The target is the small ribosomal subunit protein bS6m from Saccharomyces cerevisiae.

Target sequence: MLYELIGLVRITNSNAPKLEAKELSSTIGKLIIQNRGVVRDIVPMGIRYLPKIMKKDQEKHFRAYHFLMLFDSSAAVQSEILRTLKKDPRVIRSSIVKVDLDKQLDRASSLHRSLGKKSILELVNEDYQSI

Starting nanobody, numbered sequentially along the chain: QVQLVESGGGLVQPGGSLRLSCAASGFTFGFDYMTWVRQAPGKGPEWIADISYDGNTNRDDSTKGRFTISRDNAKNTLYLQMTSLKPEDTALYYCTALNDSDDPDVPVEFYRGPGTQVTVSS

Folding the sequences together gives this model.
């Protein structure tokens, strides 16, 4: 099954603002592969202001490093990845959405047509730059 | 610029053998995880095997030890030795890499080659 992961990673060191996101995305990518999944893409979306202040573990965040990952796995592996992300103190917010491929009976997949009009990347840029 | 280029595919009879190569270029450090993936027409991508920089490997049980992954770090080359090939092994085979350099300002990068076709037919 194809999944889309969006991760929002905290920035705790202004001299290395991307370090924790780099470590996390490496860890998650390896975890997918080690569980016989396939990583299709890792998209670094950069540091962005959040649409509102988000609180995690008694810390307030006004910006975060954003990344997107496309991967194939079983539902059990996807659930374990999400559980791992939810427990990680570096992760302010995470979501995983299943991609429905059943509607892609022609050359242009339903996922690609939807992303072609407004991708998750475009939506994040539009919504999160308002702060 | 990082490039992955696969080679060694072709037409082979059932029971035959092929050795696939994946040559990597344009990187210096942090390259520690590589995989082989295959995709048959009308199917999703299928993980075959992976290898770490240290040479630790995992492989798909469905190949029953017919496929062996290896790497030569001095040559920046990944290999897949395939034996006892079957018609169901017909697919596009491509390599992937996670690039995690030592520079904390460089994000983790994912690379994929264009693939090499393997066709197993009588």
């Amino acid at each position: 099954m194809l999944y889309e992961l969006i991760g929002l990673v905290r920035i705790t060191n202004s001299n290395a603002p991307k370090l924790e996101a780099k470590e996390l995305s490496s860890t998650i990518g390896k975890l997918i592969i080690q569980n016989r999944g396939v990583v299709r893409d890792i998209v670094p979306m950069g540091i962005r202001y959040l649409p509102k202040i988000m609180k995690k573990d008694q810390e307030k965040h006004f910006r975060a490093y954003h990344f997107l990952m496309l991967f194939d796995s079983s539902a059990a592996v996807q659930s374990e990845i999400l559980r791992t992300l939810k427990k990680d103190p570096r992760v302010i917010r995470s979501s995983i959405v299943k991609v429905d491929l059943d509607k892609q009976l022609d050359r242009a997949s339903s996922l690609h047509r939807s992303l072609g009009k407004k991708s998750i990347l475009e939506l994040v840029n539009e919504d999160y730059q308002s702060i | 610029q990082v490039q992955l280029v696969e080679s060694g595919g072709g037409l082979v009879q059932p029971g035959g053998s092929l050795r696939l190569s994946c040559a990597a270029s344009g990187f210096t450090f942090g390259f520690d995880y590589m995989t082989w993936v295959r995709q048959a027409p009308g199917k999703g991508p299928e993980w075959i095997a992976d290898i770490s920089y240290d040479g630790n490997t995992n492989r798909d049980d469905s190949t029953k030890g017919r496929f062996t992954i290896s790497r030569d770090n001095a040559k920046n080359t990944l290999y897949l030795q395939m034996t006892s090939l079957k018609p169901e092994d017909t697919a596009l085979y491509y390599c992937t890499a996670l690039n995690d350099s030592d520079d904390p300002d460089v994000p983790v990068e994912f690379y994929r080659g264009p693939g090499t076709q393997v066709t197993v037919s009588s």

All structures and binding outcomes here are predictions from modelled interfaces, not measurements.

## Design 1

Three edits go into the binder's CDR3: proline 107 to leucine, valine 108 to proline and phenylalanine 110 to tyrosine. Predicted affinity decreases, so the starting nanobody remains the parent sequence.

Leu107 reaches beyond target Pro44 to Lys22 and Tyr65, and Pro108 trades target Lys22 for Ser25. Tyr110 hydrogen-bonds to the backbone of target Val39 but gives up Asp41 and Ile42. Elsewhere, binder Tyr33, Thr35 and Asp50 leave target Ile33. No single edit can be blamed.

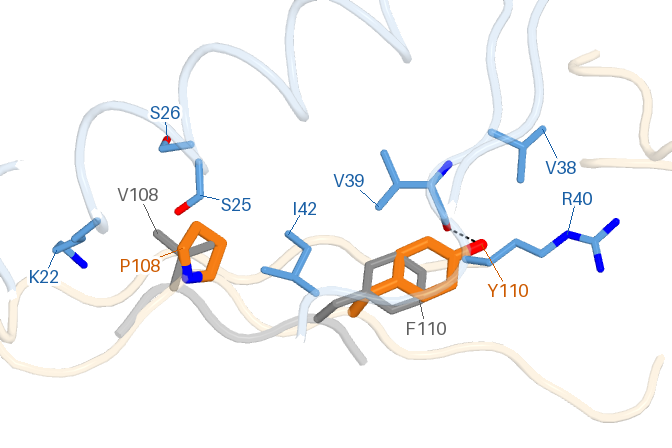
Phenylalanine 110 to tyrosine and valine 108 to proline, with old side chains gray, new ones orange, and target residues including Ser25, Val39 and Ile42 blue. Each close-up shows one of several predicted models, with close polar atoms joined by dashes; the text goes by what most predictions agree on, which may be fewer bonds.

## Design 2

Asparagine 58 to arginine in CDR2 joins leucine 98 to phenylalanine and valine 108 to proline in CDR3. The design comes out ahead in the prediction and becomes the parent sequence.

Where Asn58 has no stable partner, the longer Arg58 hydrogen-bonds to the backbone of target Ile33 and Gln34. The broad Phe98 ring covers more of that helix, adding Ser26 and Ile33 to Gly29 and Lys30. Pro108 rests against target Ser25, Ser26 and Ile42. Any of these may contribute.

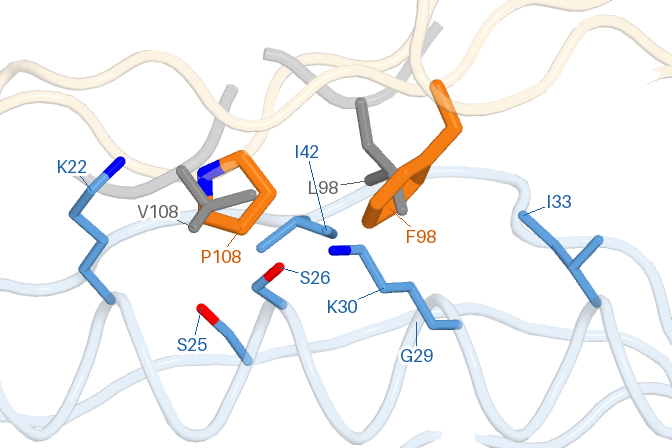
Valine 108 to proline and leucine 98 to phenylalanine, beside target Ser26, Gly29, Ile33 and Ile42.

## Design 3

The edits are arginine 58 to histidine, serine 101 to tyrosine and aspartate 105 to glutamine. Computed binding goes down sharply, and all are discarded.

In the parent sequence, Arg58 bonds to the target's helix backbone and the Ser101 backbone bonds to target Lys22. The variant cannot be placed reliably, so its contacts offer no explanation.

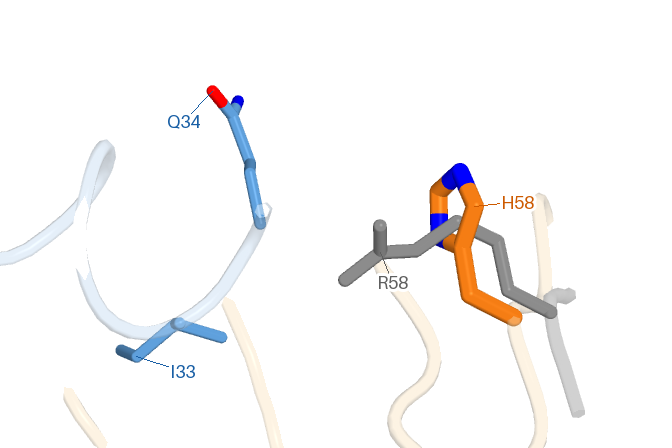
Arginine 58 to histidine, with target Ile33 and Gln34.

## Design 4

CDR3 receives serine 101 to aspartate, proline 108 to serine and phenylalanine 110 to valine. This combination falls behind the parent sequence in the prediction.

Asp101 keeps the backbone bond to target Lys22, but Ser108 only grazes the surface that proline covers. Val110 retains target Val39 and swaps Arg40 for Asp41. Binder Asp60 also loses its salt bridge to target Arg36. Looser packing is one plausible cause.

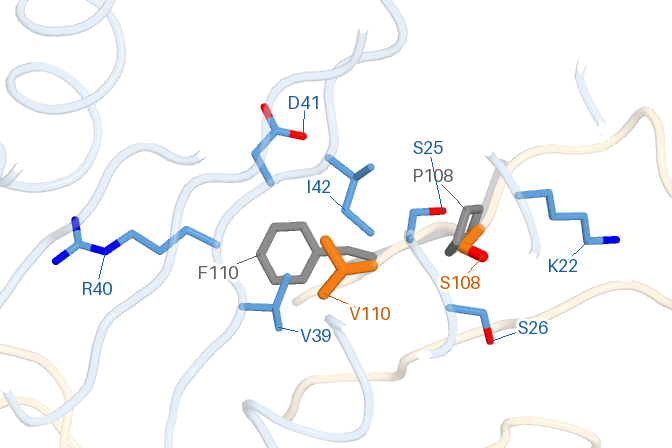
Phenylalanine 110 to valine and proline 108 to serine, near target Ser25, Ser26, Val39 and Asp41.

## Design 5

Serine 101 to aspartate is now tested alone. Predicted affinity decreases, and serine stays.

The backbone bond to target Lys22 persists, so the contacts do not explain the decline. A negative charge near a lysine is not automatically helpful.

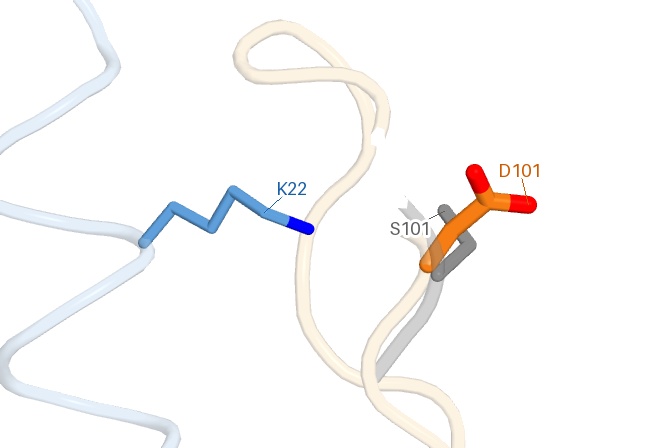
Serine 101 to aspartate, next to target Lys22.

## Design 6

Tyrosine 33 to serine in CDR1 accompanies proline 104 to aspartate and valine 106 to arginine in CDR3. Computed binding goes down, leaving the parent sequence in place.

The small Ser33 loses tyrosine's packing against target Lys30 and Ile33 and its hydrogen bond to Gln34. Asp104 meets target Leu19, but binder positions 103 and 106 lose their backbone bonds to target Lys22. Arg106 may sit poorly beside that positive charge.

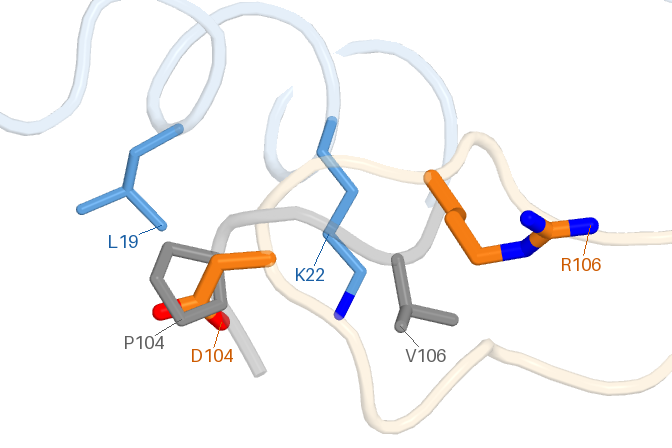
Proline 104 to aspartate and valine 106 to arginine, with target Leu19 and Lys22.

## Design 7

This design combines threonine 35 to methionine, arginine 58 to histidine and aspartate 103 to glutamine. It comes out far behind in the prediction and is dropped.

Met35 in CDR1 settles against target Ile33, but His58 makes no lasting contact, perhaps because it lacks arginine's reach. Binder Gln103 and Val106 also lack the earlier backbone bonds to target Lys22, so both CDR2 and CDR3 lose anchoring.

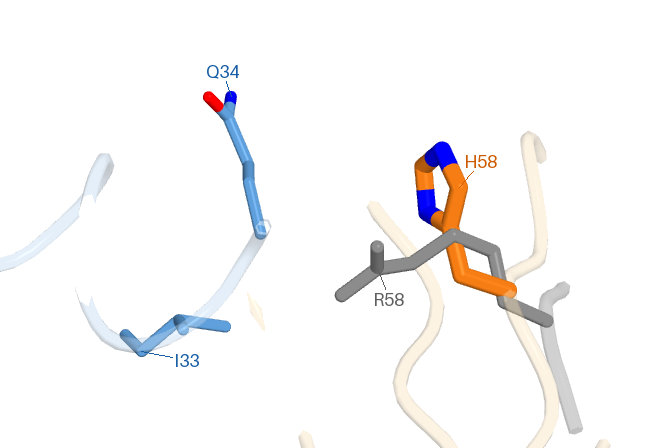
Arginine 58 to histidine, shown by target Ile33 and Gln34.

## Design 8

The only edit is proline 107 to leucine. Predicted affinity increases, and leucine enters the parent sequence.

Proline touches just target Pro44, whereas leucine also reaches Lys18, Lys22, Ile42 and Tyr65. Its branched hydrocarbon probably suits these nonpolar groups and lysine stems. Binder Asp105 gains a backbone bond to target Lys18 as well. The same edit appears in design 1, showing how a combined result can mislead about one edit.

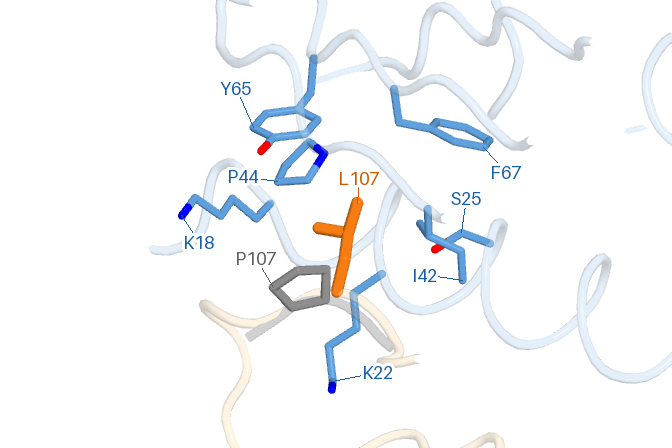
Proline 107 to leucine, among target Lys18, Lys22, Ile42, Pro44 and Tyr65.

## Design 9

CDR2 takes the edit aspartate 50 to tyrosine. Computed binding is essentially unchanged, and the edit is not kept.

Aspartate only brushes target Ile33, while the ring lies against Ile33 and Gln34. However, binder Arg58 loses its bond to Ile33 and its packing against Gln34, so gains and losses may cancel.

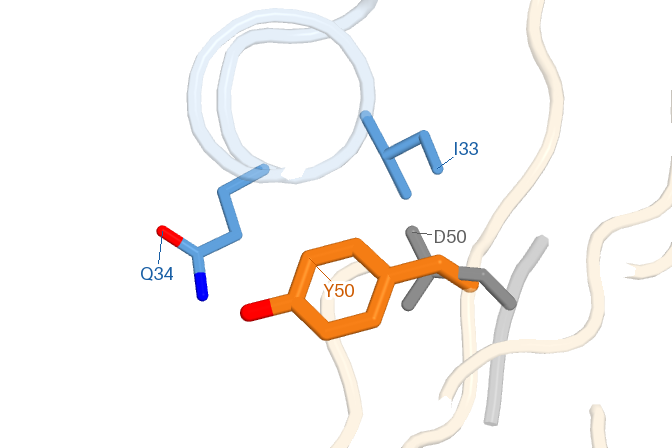
Aspartate 50 to tyrosine, beside target Ile33 and Gln34.

## Design 10

Arginine 58 to tyrosine comes with valine 106 to threonine and proline 108 to threonine. Predicted affinity decreases steeply, and the parent sequence stands.

The replaced residues contact target Ile33, Gln34, Lys22, Ser25 and Ser26. No trustworthy arrangement emerges for the new complex, so the cause is unresolved.

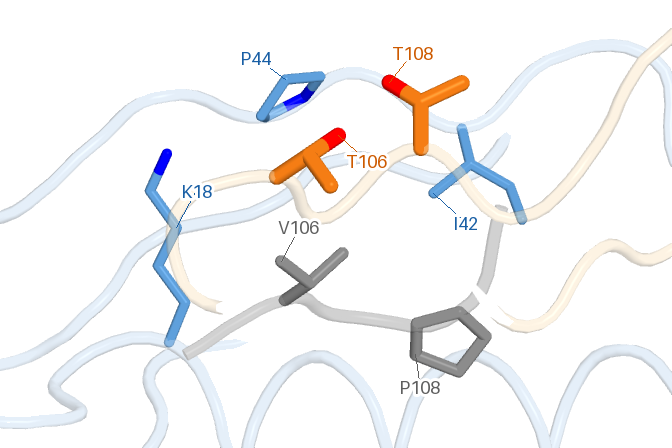
Proline 108 to threonine and valine 106 to threonine, with the old binder overlaid on the new pose near target Lys18, Ile42 and Pro44.

## Design 11

Next come arginine 58 to tyrosine, phenylalanine 98 to glutamine and proline 104 to leucine. The prediction puts this design far behind, and nothing carries forward.

Both the arginine and the phenylalanine that engage the target helix are gone, and the modelled placement is too uncertain to interpret. Every design so far that replaces Arg58 drops heavily, which suggests that it matters, though none isolates it.

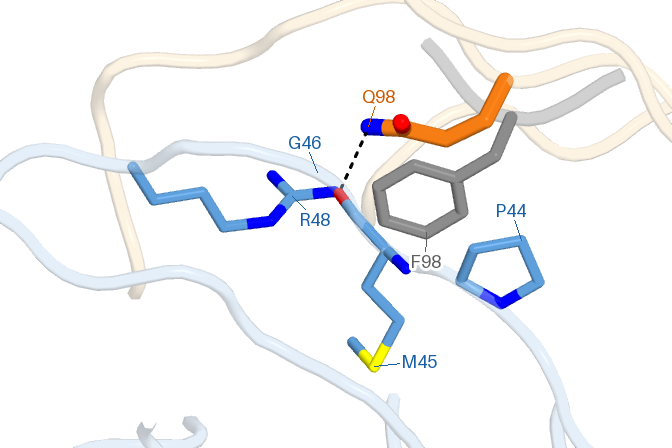
Phenylalanine 98 to glutamine, with the old binder overlaid on the new pose near target Pro44, Met45, Gly46 and Arg48.

## Design 12

With arginine 59 to glutamine in CDR2, predicted affinity holds about level. The parent sequence keeps arginine.

Either side chain only skims target Arg36. Some contacts shift elsewhere, but this position seems peripheral.

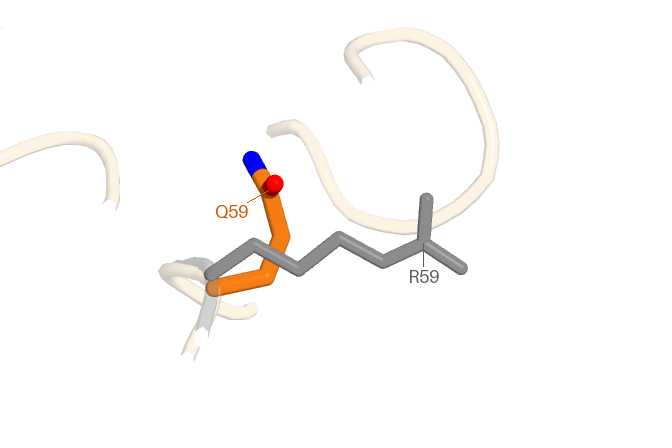
Arginine 59 to glutamine, with the old binder overlaid on the new pose and no target residue near enough to draw.

## Design 13

Changing proline 108 to alanine leaves computed binding about the same, so proline is retained.

Alanine still sits against target Ser25 and Ser26 and adds a backbone hydrogen bond to Ser25. Binder Asp32 gains a salt bridge to target Lys30, while binder Asp100 and Asp103 lose hydrogen bonds. Either compact nonpolar residue appears acceptable.

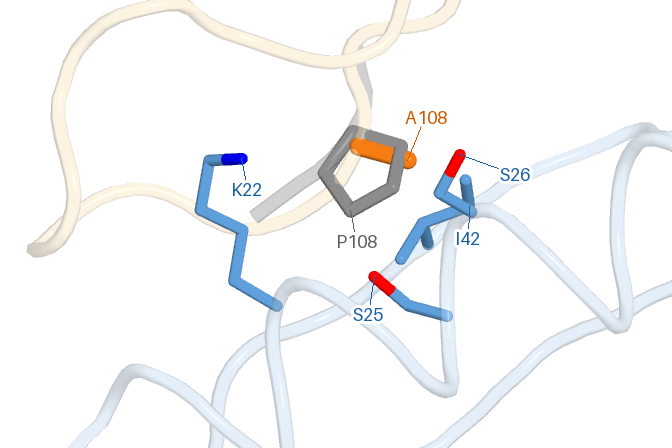
Proline 108 to alanine, with target Lys22, Ser25, Ser26 and Ile42.

## Design 14

The edit is leucine 107 to histidine. Computed binding goes down, and histidine is rejected.

Of leucine's target partners, only Pro44 remains. The more polar ring probably fits this lysine-flanked patch less well. Binder Asp103 and Asp105 also lose their backbone bonds, and Asp60 its salt bridge.

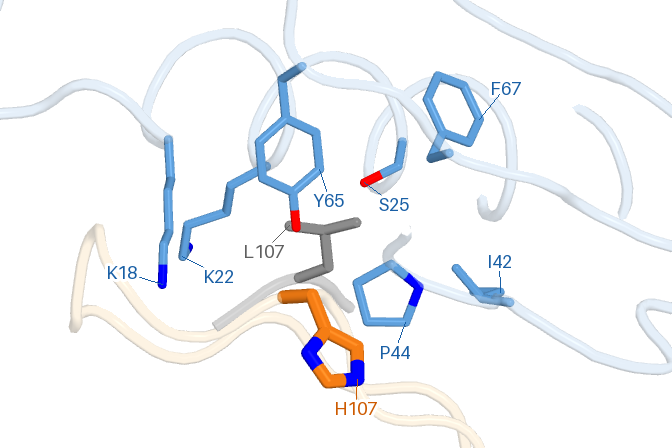
Leucine 107 to histidine, among target Lys18, Lys22, Pro44 and Tyr65.

## Design 15

Asparagine 56 to arginine in CDR2 is combined with leucine 107 to proline and phenylalanine 110 to valine. Computed binding goes up, and all three edits are kept.

Arg56 finds no steady partner. Pro107 retreats to target Pro44, and binder Asp105 loses its bond to target Lys18. Val110 touches target Val39 and Ile42, while binder Arg112 gains a hydrogen bond to the backbone of target Arg40. The smaller valine may let this segment approach the target strand, but it also appears in the unfavorable design 4, and its own effect is unknown.

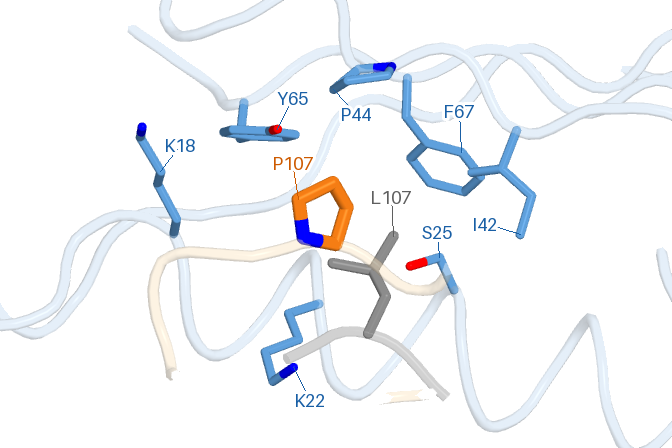
Leucine 107 to proline, near target Lys22, Ile42, Pro44 and Tyr65.

## Final design

Design 15 is the overall best, far ahead of the start in the prediction. It carries Arg56, Arg58, Phe98, Pro108 and Val110, with position 107 back at its original proline.

Final sequence: QVQLVESGGGLVQPGGSLRLSCAASGFTFGFDYMTWVRQAPGKGPEWIADISYDGRTRRDDSTKGRFTISRDNAKNTLYLQMTSLKPEDTALYYCTAFNDSDDPDVPPEVYRGPGTQVTVSS

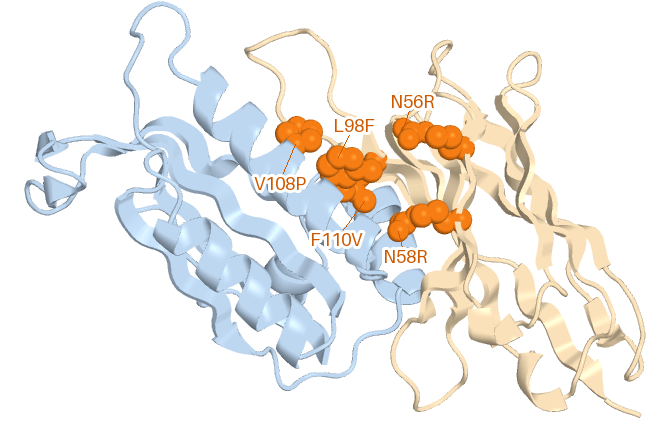
The whole final complex, with the target pale blue, the binder pale orange and side chains that differ from the start as orange spheres.

## What the target wants

The predictions favor a binder that covers the target helix from Lys22 to Gln34. Aromatic binder residues Tyr33 and Phe98 lie along it, the long hydrogen-bond donor Arg58 reaches its backbone, and a compact proline or alanine fits at 108. Target Lys22 is held by a salt bridge from binder Asp100 and by the CDR3 backbone at 101, 103 and 106.

Along the neighboring strands, the favored designs use nonpolar binder residues at 37, 45, 107 and 110, while binder Asp60 pairs with target Arg36 in the connecting loop. At 107, leucine beats proline and histidine in direct comparisons, although the best design has proline.

The predictions disfavor aspartate at binder position 101 and histidine at 107. Less certainly, because those edits come in groups, they also disfavor replacing Arg58, removing the rings at 33 or 98, and putting serine or threonine at 108.